Target, a CID domain-containing protein from Meloidogyne (possibly a single domain of it): MVSASEAAEEYRAVLSDLSRNDKTQINLLTILAEDYASYSSEIVGVIEETLYKCSVPLKIVMLYVIDSIVKNVQITGGYRELFAKKIVDMIVHVFKEVDIS

Starting antibody Fv: VH: EVQLQESGPSLVKPSQTLSLTCSVTGDLVARALLSWIRKFPGNKLEYMGYIGTRGSTYYHPSLKSRISITRDTSKNQHYLQLSSVTTEDTATYYCANFFITYWGEGTLVTVSA VL: DIVLTQSPATLSVTPGDSVSLSCRASQSIDDYLHWYQQKSHESPRLLIKYATQLESGIPSRFSGSGSGTDFTLSINSVETEDFGMYFCQQRYDEPFTFGGGTKLEIK

Co-folded model of the target and the binder:
């Protein structure tokens, strides 16, 4: 049995390997989000934390991860609703950081 | 330092099940997604598959009827089982992280009567 | 399955020579091509990721080029420690596949 903290740590570790817009890595992160759908709040938290803290080039890639999850994990986890609460702030942050770089 | 170590019997008889363990330490303990790769005599490499959590798996199509990849997160161990082996399954077996940037030391398994 | 064809199968050189190893994919794989080195009695190690990106800790005499179907690993001024097997791998589409390898050996 995997705990919420173990799920979050595994997701964070796999996410930390993402260095560019890599379709295979993004697909893996999407599959993991579906596998851990019972911990969707924790997974969204990891994605949010990483998006704000990561390098500017990677912030755009993080939006691709969110897009992939929302589009491909439609039934389980409630990811669309969870991200909807946060997505405007995230997009504003990313555009602001890209503009000043 | 060794972060991935394969272990198991080095000799398996035809028709039996090959069973290997990959023990994970260090930075890789948090990374539950491991791959298995084998190298045949003659230096041919084959990506065998990986295991994610709760059924997120990939198996090479030629192996899918015979292969099982599982894990025990409490022991930081991953397991490979390959059933109904033949001499063509003789190879050095490696575990690696999913993106194959770290490889274990490898273990030679010989299938012989 | 995406087939990777490496050539030549064997390359015999003298230390100090510069060499190029070829990997050709059976379909476009964009830049999802990675290069590994395996010396005798060692596990493989990653040299180049995404066709051109040198992995941390790998000497700058190694470089990679190409995209689509044709890829090259170049070694400028081969050193004695470079002899061994070289494999390309694609991670564009499953099953992930390796090339047949090129053996770099001393002349």
């Amino acid at each position: 049995m995997v705990s919420a903290s173990e799920a979050a740590e595994e997701y964070r570790a796999v996410l930390s390997d993402l260095s560019r817009n890599d379709k295979t890595q993004i697909n893996l992160l999407t599959i993991l989000a579906e596998d851990y759908a019972s911990y969707s709040s924790e997974i969204v938290g990891v994605i949010e934390e990483t998006l704000y803290k990561c390098s500017v080039p990677l912030k755009i890639v993080m939006l691709y991860v969110i897009d992939s999850i929302v589009k491909n994990v439609q039934i389980t986890g409630g990811y669309r609703e969870l991200f909807a609460k946060k997505i405007v702030d995230m997009i504003v942050h990313v555009f602001k950081e890209v503009d000043i770089s | 330092e060794v972060q991935l170590q394969e272990s198991g019997p080095s000799l398996v008889k035809p028709s039996q099940t090959l069973s290997l363990t990959c023990s994970v330490t260090g930075d890789l303990v948090a990374r539950a997604l491991l791959s298995w790769i084998r190298k045949f005599p003659g230096n041919k490499l084959e990506y065998m598959g990986y295991i994610g959590t709760r059924g997120s798996t990939y198996y090479h199509p030629s192996l899918k009827s015979r292969i099982s990849i599982t894990r025990d997160t409490s022991k930081n161990q991953h397991y490979l089982q390959l059933s109904s082996v033949t001499t063509e399954d003789t190879a050095t077996y490696y575990c690696a992280n999913f993106f194959i940037t770290y490889w274990g030391e490898g273990t030679l398994v010989t299938v012989s009567a | 399955d995406i087939v990777l064809t490496q050539s030549p199968a064997t390359l015999s050189v003298t230390p100090g020579d510069s060499v190029s190893l070829s990997c050709r994919a059976s379909q476009s794989i964009d830049d999802y091509l990675h290069w590994y080195q395996q010396k005798s009695h060692e596990s493989p190690r990653l040299l180049i990721k995404y066709a051109t990106q040198l992995e941390s800790g790998i000497p700058s005499r190694f470089s990679g080029s190409g995209s689509g179907t044709d890829f090259t690993l170049s070694i400028n001024s081969v050193e004695t420690e470079d002899f061994g097997m070289y494999f390309c791998q694609q991670r564009y589409d499953e099953p992930f596949t390796f090339g047949g390898g090129t053996k770099l050996e001393i002349k």

The site was a largely helical surface. Target Val14, Leu28, Ile31, Leu32 and Tyr36 offered nonpolar surface, Glu9, Glu10, Asp17 and Asp35 were acidic, and Arg20 and Asp22 lay in a loop just before Lys23 and Thr24. Numbering is sequential along each chain, and antibody residues are marked VH or VL. All structures and effects on binding were computed predictions, not measurements.

## Design 1

VH V29P was combined with VL Y32I. VH Val29 in CDR-H1 had no stable contact, whereas VL Tyr32 in CDR-L1 packed against target Asp22 and Lys23 and hydrogen-bonded to the Lys23 backbone. The design scored far below the starting sequence, which remained the parent. No reliable pose emerged. Proline may have distorted CDR-H1, but the two effects could not be separated.

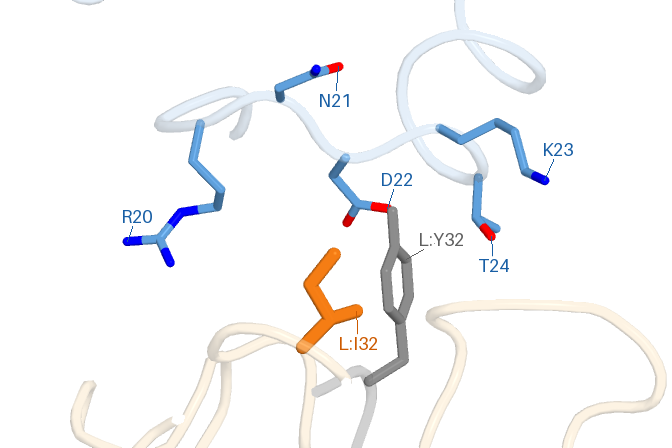
VL Y32I near target Arg20 to Thr24, with the old side chain gray, the new one orange and target residues blue. Here and below, any dashes link polar atoms that lie close in one sampled model; only those that persist from model to model count as bonds in the text.

## Design 2

VH L33M and VL F96T replaced residues that rested on target Leu28 and Thr24, respectively. The pair was predicted to weaken binding greatly and was dropped. The binding mode became uncertain. A more flexible side chain in CDR-H1 and a much smaller one in CDR-L3 could each have loosened the packing.

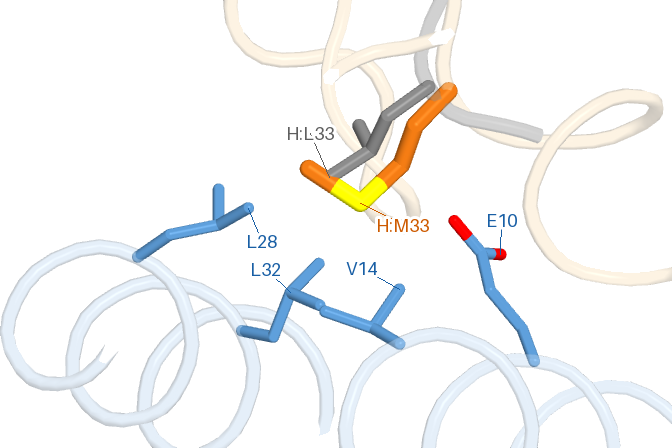
VH L33M, laid onto the parent pose, near target Glu10, Val14, Leu28 and Leu32.

## Design 3

VH F99D changed a CDR-H3 ring lying against target Asp17, Gln25 and Leu28, and VL Y32K changed the tyrosine at target Asp22 and Lys23. This design fell far below the parent sequence and could not be placed with confidence. Charge repulsion was plausible, since the aspartate would have faced target Asp17 and the lysine would have neighbored target Arg20 and Lys23.

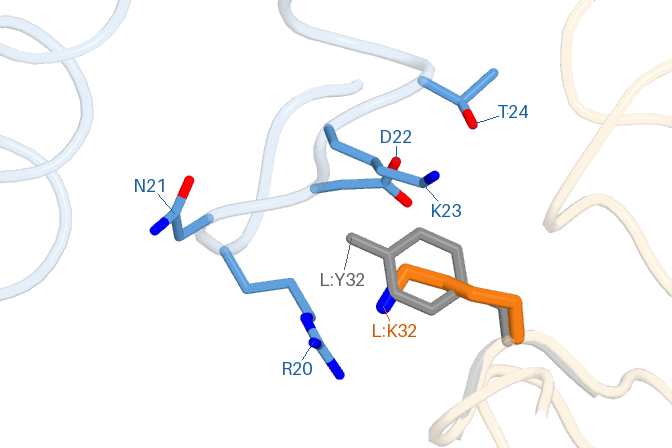
VL Y32K, laid onto the parent pose, beside target Arg20 to Thr24.

## Design 4

VH A32Q lengthened a CDR-H1 residue that packed against target Glu10. Predicted binding was essentially unchanged, and the parent sequence was kept. The glutamine only grazed target Ala13 and Asp17, while VH Arg31 gained a salt bridge to target Glu6. The longer side chain was apparently tolerated without adding useful packing.

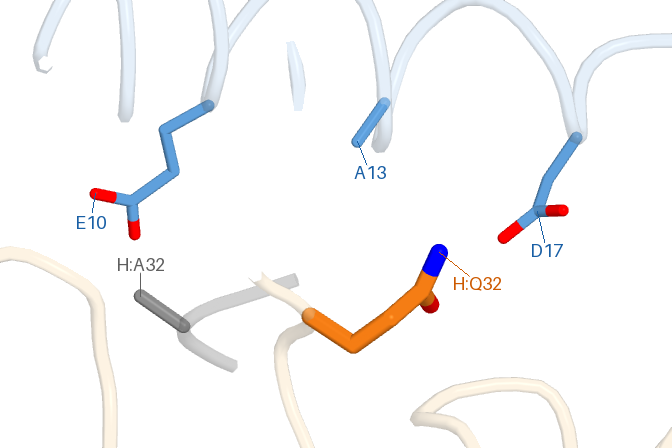
VH A32Q with target Glu10, Ala13 and Asp17.

## Design 5

The replacements were VH A30I, R31W and L33V, with VL D31P. VH Ala30 had brushed target Glu9, Glu10 and Ala13, and VH Leu33 had met target Leu28. VH Arg31 and VL Asp31 had formed salt bridges with target Asp17 and Arg20, respectively. The combination scored far below the parent sequence and gave no dependable pose. Removing both charge pairs was a likely cost, although no replacement was isolated.

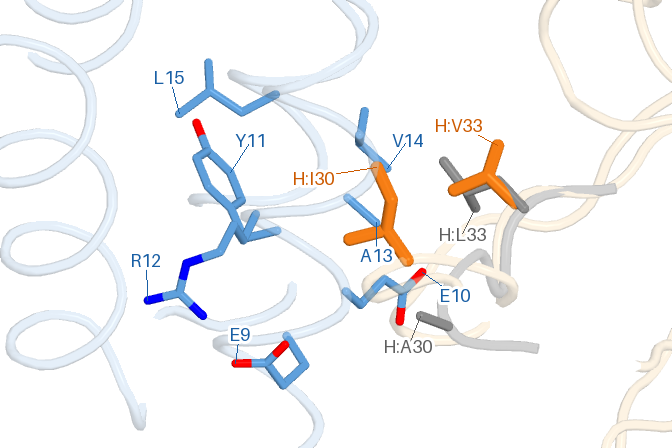
VH L33V and A30I, laid onto the parent pose, along target Glu9 to Leu15.

## Design 6

VH S56F removed a CDR-H2 hydrogen bond to target Asp35. VL Y50F altered a CDR-L2 tyrosine that packed on target Arg20 and Asp22 and hydrogen-bonded to the latter. Together they were predicted to weaken binding and were not retained. The pose was unresolved, but each replacement deleted a hydroxyl, probably leaving a target carboxylate without its donor.

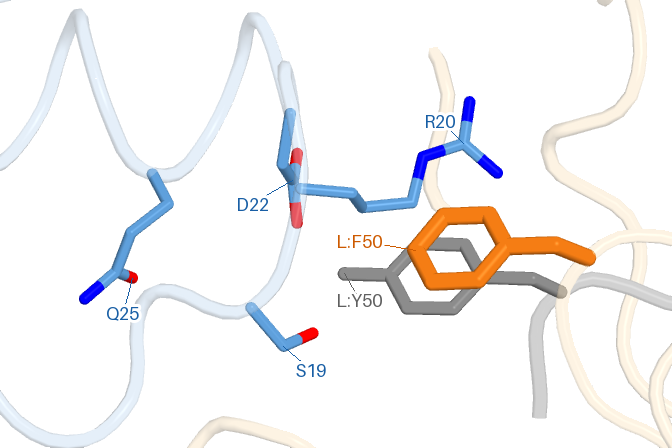
VL Y50F with target Ser19, Arg20, Asp22 and Gln25.

## Design 7

VH L33R alone replaced the leucine packed against target Leu28. It scored below the parent sequence, and its placement was uncertain. Despite the acidic residues nearby, a long, charged side chain seemed poorly suited to the nonpolar patch around target Leu28 and Leu32.

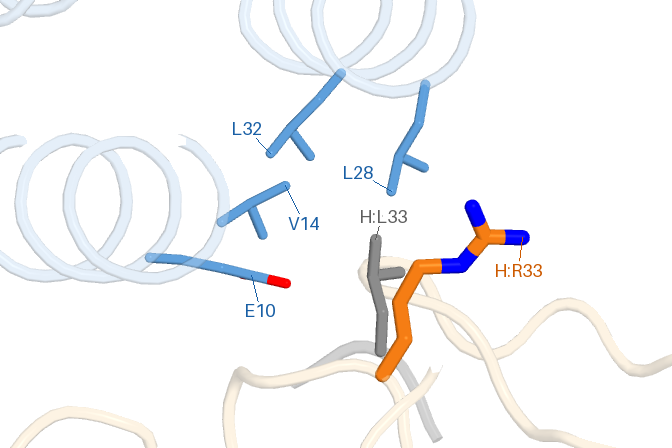
VH L33R with target Glu10, Val14, Leu28 and Leu32.

## Design 8

VH A30Y and A32K enlarged two CDR-H1 alanines, the first lightly touching target Glu9, Glu10 and Ala13 and the second packing on Glu10. A large weakening of binding was predicted, and the parent sequence stood. No trustworthy complex was obtained. Because glutamine had been tolerated at VH 32, length there was an incomplete explanation; the charge or the bulky tyrosine may have mattered more.

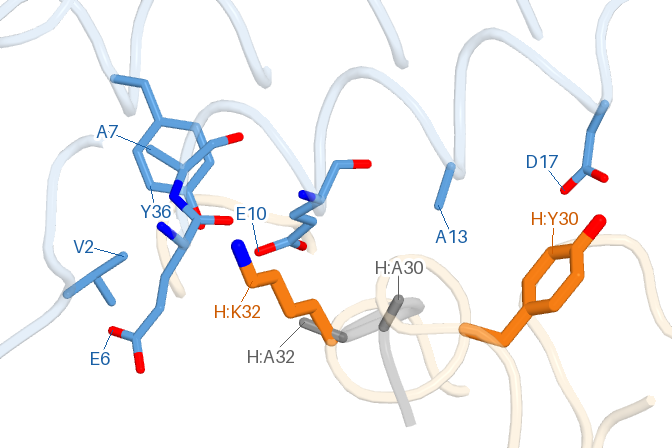
VH A32K and A30Y, laid onto the parent pose, near target Glu6, Glu10, Ala13 and Asp17.

## Design 9

VH A32Y and VL D31W put aromatic rings in place of the alanine at target Glu10 and the aspartate paired with target Arg20. The result scored far below the parent sequence, with no well-defined pose. Tryptophan could not preserve the salt bridge, and either ring may have crowded the interface.

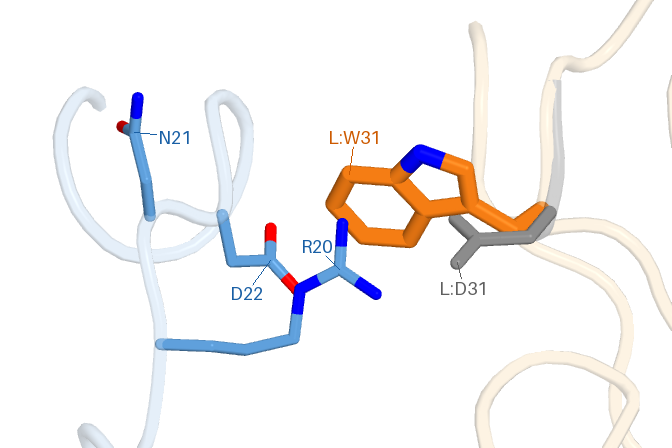
VL D31W, laid onto the parent pose, beside target Arg20, Asn21 and Asp22.

## Design 10

VH T53L changed a CDR-H2 threonine that lay against target Tyr36. This single replacement was predicted to weaken binding sharply and was discarded. The model offered no firm pose to explain it. With target Glu10 and Asp35 close by, the position may have needed a small, polar side chain.

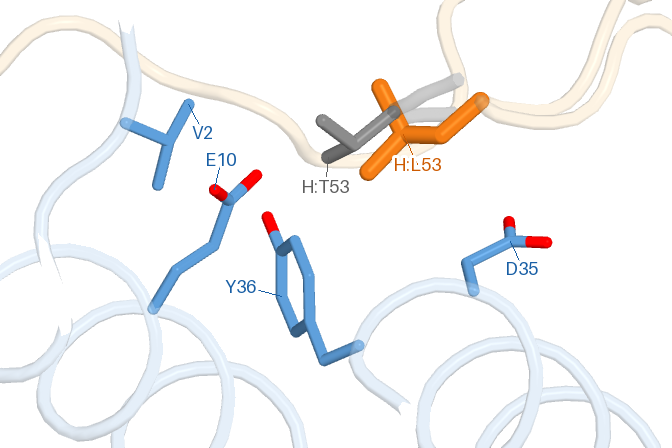
VH T53L with target Val2, Glu10, Asp35 and Tyr36.

## Design 11

VH A32N and R54M were combined with VL Q53E and R91S. VH Ala32 had packed on target Glu10, while VH Arg54 and VL Gln53 had only skimmed target Asp35 and Arg20, respectively. The VL Arg91 backbone had hydrogen-bonded to target Thr24. The design scored far below the parent sequence and lacked a credible pose. Losing two arginines and adding a glutamate may have been unfavorable against this acidic site, but the cause remained open.

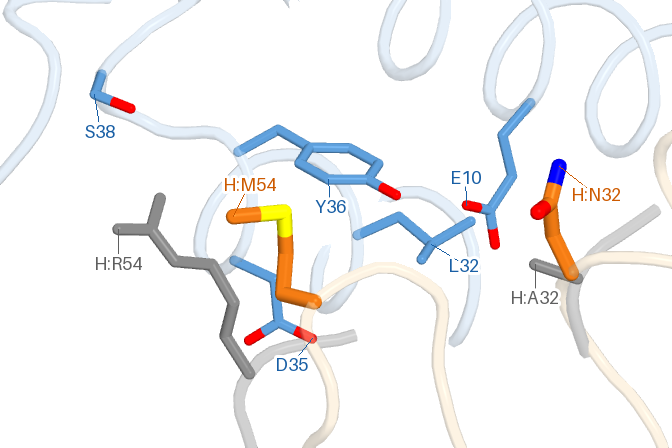
VH R54M and A32N, laid onto the parent pose, near target Glu10, Leu32, Asp35 and Tyr36.

## Design 12

Four VH replacements were made: A30T, A32G, G52T and F98Y. VH Ala30 had grazed target Glu9, Glu10 and Ala13, and VH Ala32 had packed on Glu10. VH Gly52 had no lasting contact, and VH Phe98 rested on target Leu28. The set was predicted to strengthen binding greatly and became the parent sequence.

VH Thr52 packed against target Leu32 and hydrogen-bonded to Asp35, a plausible gain from offering a methyl and a hydroxyl where nonpolar and acidic surface met. VH Tyr98 kept the Leu28 contact, VH Thr30 touched the target only lightly, and VH Gly32 made no steady contact. VH Val29 settled onto target Glu9, Glu10 and Ala13. Meanwhile, VH Leu33 left target Leu28, VH Thr53 left target Tyr36, and framework VH Arg71 lost its salt bridge to target Glu10. VH thus appeared to have reseated, and no single replacement could be credited.

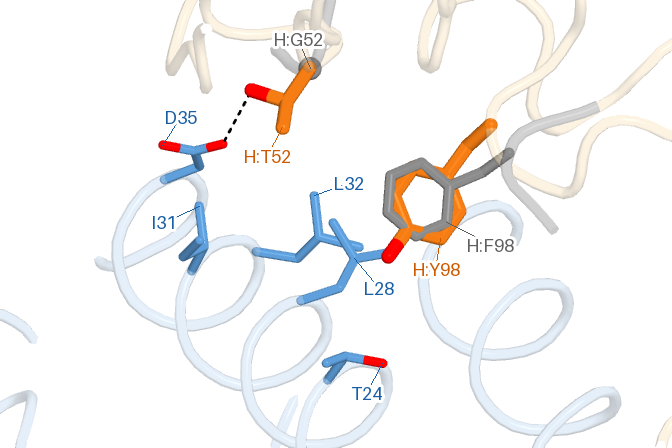
VH G52T and F98Y with target Leu28, Ile31, Leu32 and Asp35.

## Design 13

VH R54M was tested alone. In the new parent, the arginine packed on target Asp35 and Tyr36 and hydrogen-bonded to the Asp35 backbone. The design scored above the parent sequence and replaced it. Methionine gave up the hydrogen bond but kept both packing contacts and also reached target Val2, suggesting that a flexible nonpolar chain suited this edge. Its benefit in Design 11 may have been masked by the other replacements or absent on that earlier background.

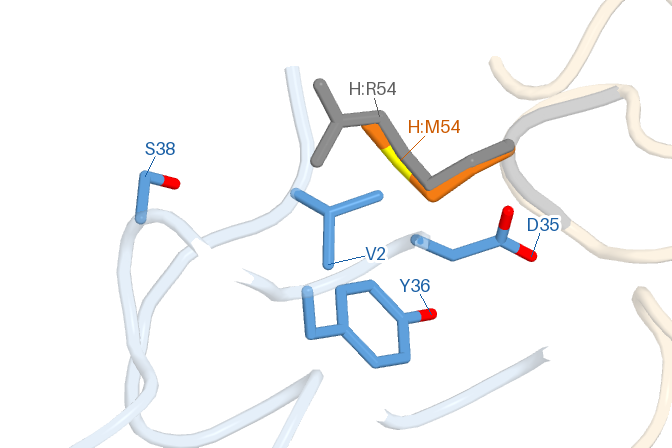
VH R54M with target Val2, Asp35, Tyr36 and Ser38.

## Design 14

VL R91T replaced the CDR-L3 arginine whose backbone hydrogen-bonded to target Thr24. Binding was predicted to weaken greatly, so the arginine was kept. Threonine made only marginal contact with Thr24, and VH Leu33 lost its packing on target Glu10. New contacts from VH Phe99 to target Gln25, VL Tyr32 to the target Lys23 backbone and VL Tyr50 to target Asp22 did not compensate. The arginine side chain may have held its loop in position for the backbone bond.

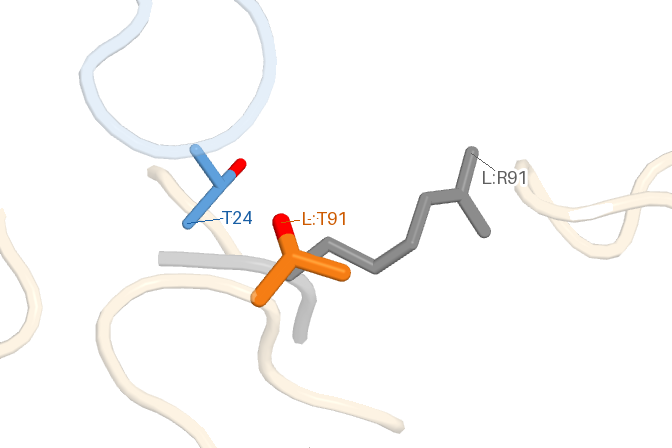
VL R91T with target Thr24.

## Design 15

VH V29T altered the valine now packed on target Glu9, Glu10 and Ala13, and VL D93E lengthened an aspartate that brushed target Lys23 and Thr24. Their design scored far below the parent sequence. VH Thr29 retained only faint contact with the same residues, and VL Glu93 merely grazed Thr24. Exchanging a methyl for a hydroxyl probably loosened packing on the helix, although the VL replacement may have contributed.

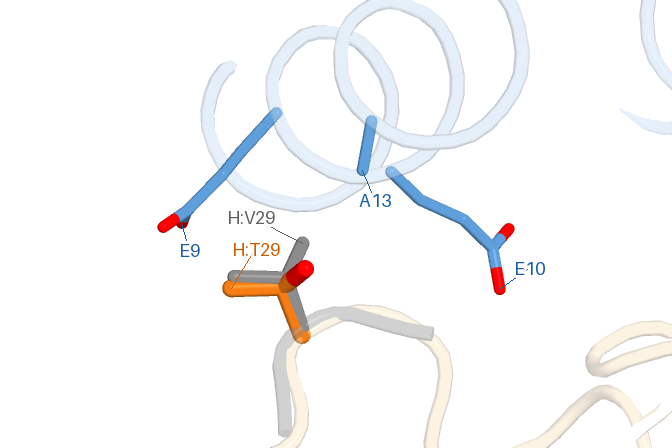
VH V29T with target Glu9, Glu10 and Ala13.

## Design 16

VH M54L and S56G were combined with VL Q53Y and Y92F. VH Met54 had packed on target Val2, Asp35 and Tyr36, and VH Ser56 had hydrogen-bonded to Asp35. VL Gln53 had lightly touched target Arg20, as VL Tyr92 had target Lys23 and Thr24. The prediction was for much weaker binding, and none was carried forward.

VH Leu54 no longer reached Val2, VH Gly56 and VL Tyr53 made no stable contact, and VH Val29 lost its helix packing. These losses apparently outweighed the gains: VL Phe92 packed and formed a backbone hydrogen bond with Lys23, VH Leu33 met target Leu28, and VH Phe99 met target Gln25 and Leu28.

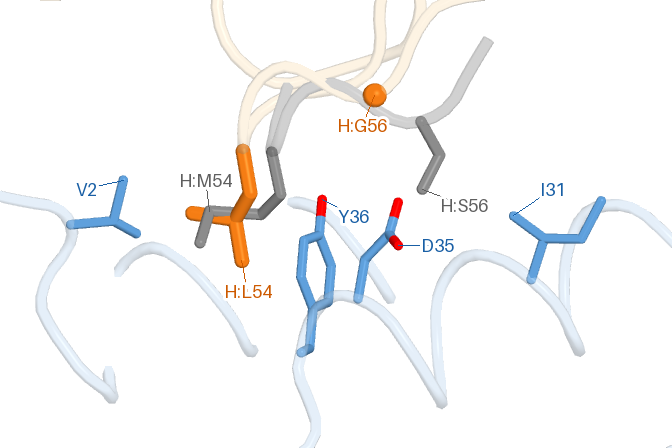
VH M54L and S56G with target Val2, Ile31, Asp35 and Tyr36.

## Design 17

VH F99N was paired with VL Y32I. In this parent, VH Phe99 packed on target Val14 and Asp17, while VL Tyr32 packed on target Arg20 and Asp22 and hydrogen-bonded to the target Asn21 backbone. The pair was predicted to strengthen binding and became the parent sequence.

VH Asn99 hydrogen-bonded to Asp17, and VH Tyr98 gained its own hydrogen bond to Asp17 and packing on Val14. VL Ile32 preserved the loop packing without the hydrogen bond. A neutral amide probably suited Asp17 better than a phenyl ring or the aspartate of Design 3, though its effect was not isolated. The isoleucine's presence here suggested that Design 1 had suffered from the proline or the different background.

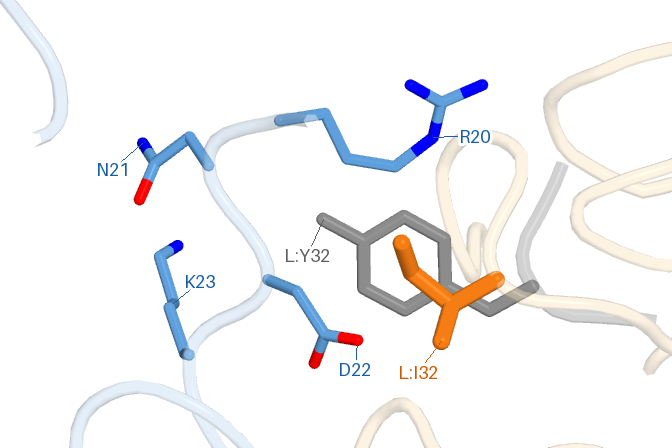
VL Y32I with target Arg20, Asn21, Asp22 and Lys23.

## Design 18

VH L33V shortened a residue packed on target Glu10 and Leu32, and VH T52L replaced the threonine that contacted Leu32 and hydrogen-bonded to target Asp35. The design scored far below the parent sequence, which was retained. VH Val33 scarcely reached Glu10, and VH Leu52 packed on target Leu28 and Ile31 instead. That new nonpolar contact evidently did not offset losing the Asp35 bond and the packing on Leu32.

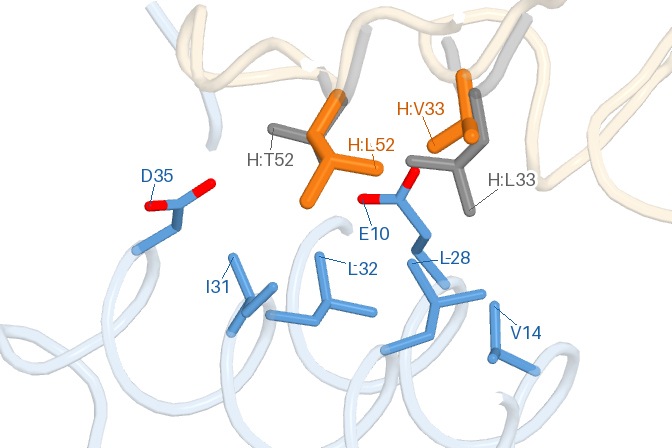
VH T52L and L33V with target Glu10, Leu28, Ile31, Leu32 and Asp35.

## Resulting sequence and site preferences

Design 17 was the best overall and scored far above the start, with a confidently modelled interface. It carried VH A30T, A32G, G52T, R54M, F98Y and F99N, together with VL Y32I.

Its sequence was: VH: EVQLQESGPSLVKPSQTLSLTCSVTGDLVTRGLLSWIRKFPGNKLEYMGYITTMGSTYYHPSLKSRISITRDTSKNQHYLQLSSVTTEDTATYYCANYNITYWGEGTLVTVSA VL: DIVLTQSPATLSVTPGDSVSLSCRASQSIDDILHWYQQKSHESPRLLIKYATQLESGIPSRFSGSGSGTDFTLSINSVETEDFGMYFCQQRYDEPFTFGGGTKLEIK

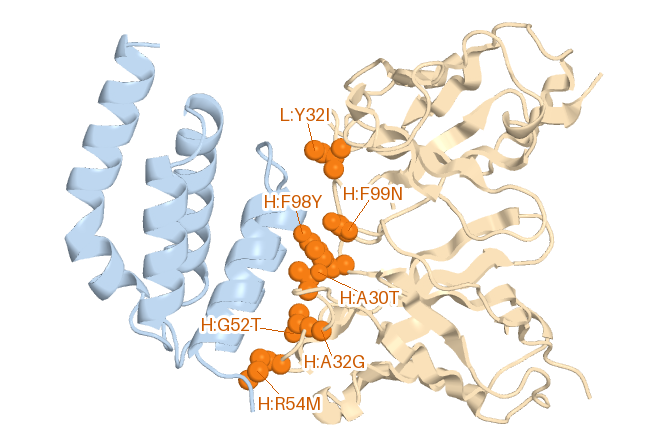
The final complex, with the target pale blue, the antibody pale orange and side chains that differ from the start as orange spheres.

The predictions favored neutral hydrogen-bond donors at the target's carboxylates: VH Thr52 and Ser56 at Asp35, VH Thr53 at Glu10, VH Tyr98 and Asn99 at Asp17, and VL Tyr50 at Asp22. Between these, they favored closely fitted nonpolar groups. VH Val29 covered target Glu9, Glu10 and Ala13, VH Leu33 met target Leu32, the VH Tyr98 ring spanned target Val14 and Leu28, and VH Met54 reached target Val2 and Tyr36. On the VL side, the preferred arrangement paired VL Asp31 with target Arg20, packed VL Ile32 against the same loop, and kept VL Arg91 and Phe96 at target Thr24.

The clearest replacements to avoid, each predicted to weaken binding on its own, were arginine at VH 33, leucine at VH 53 and threonine at VL 91. Less certainly, because they were tested in combination, the predictions also disfavored aromatic bulk in CDR-H1, a negative charge facing target Asp17, loss of the salt bridge to target Arg20, and removal of the hydroxyls that served target Asp22 and Asp35.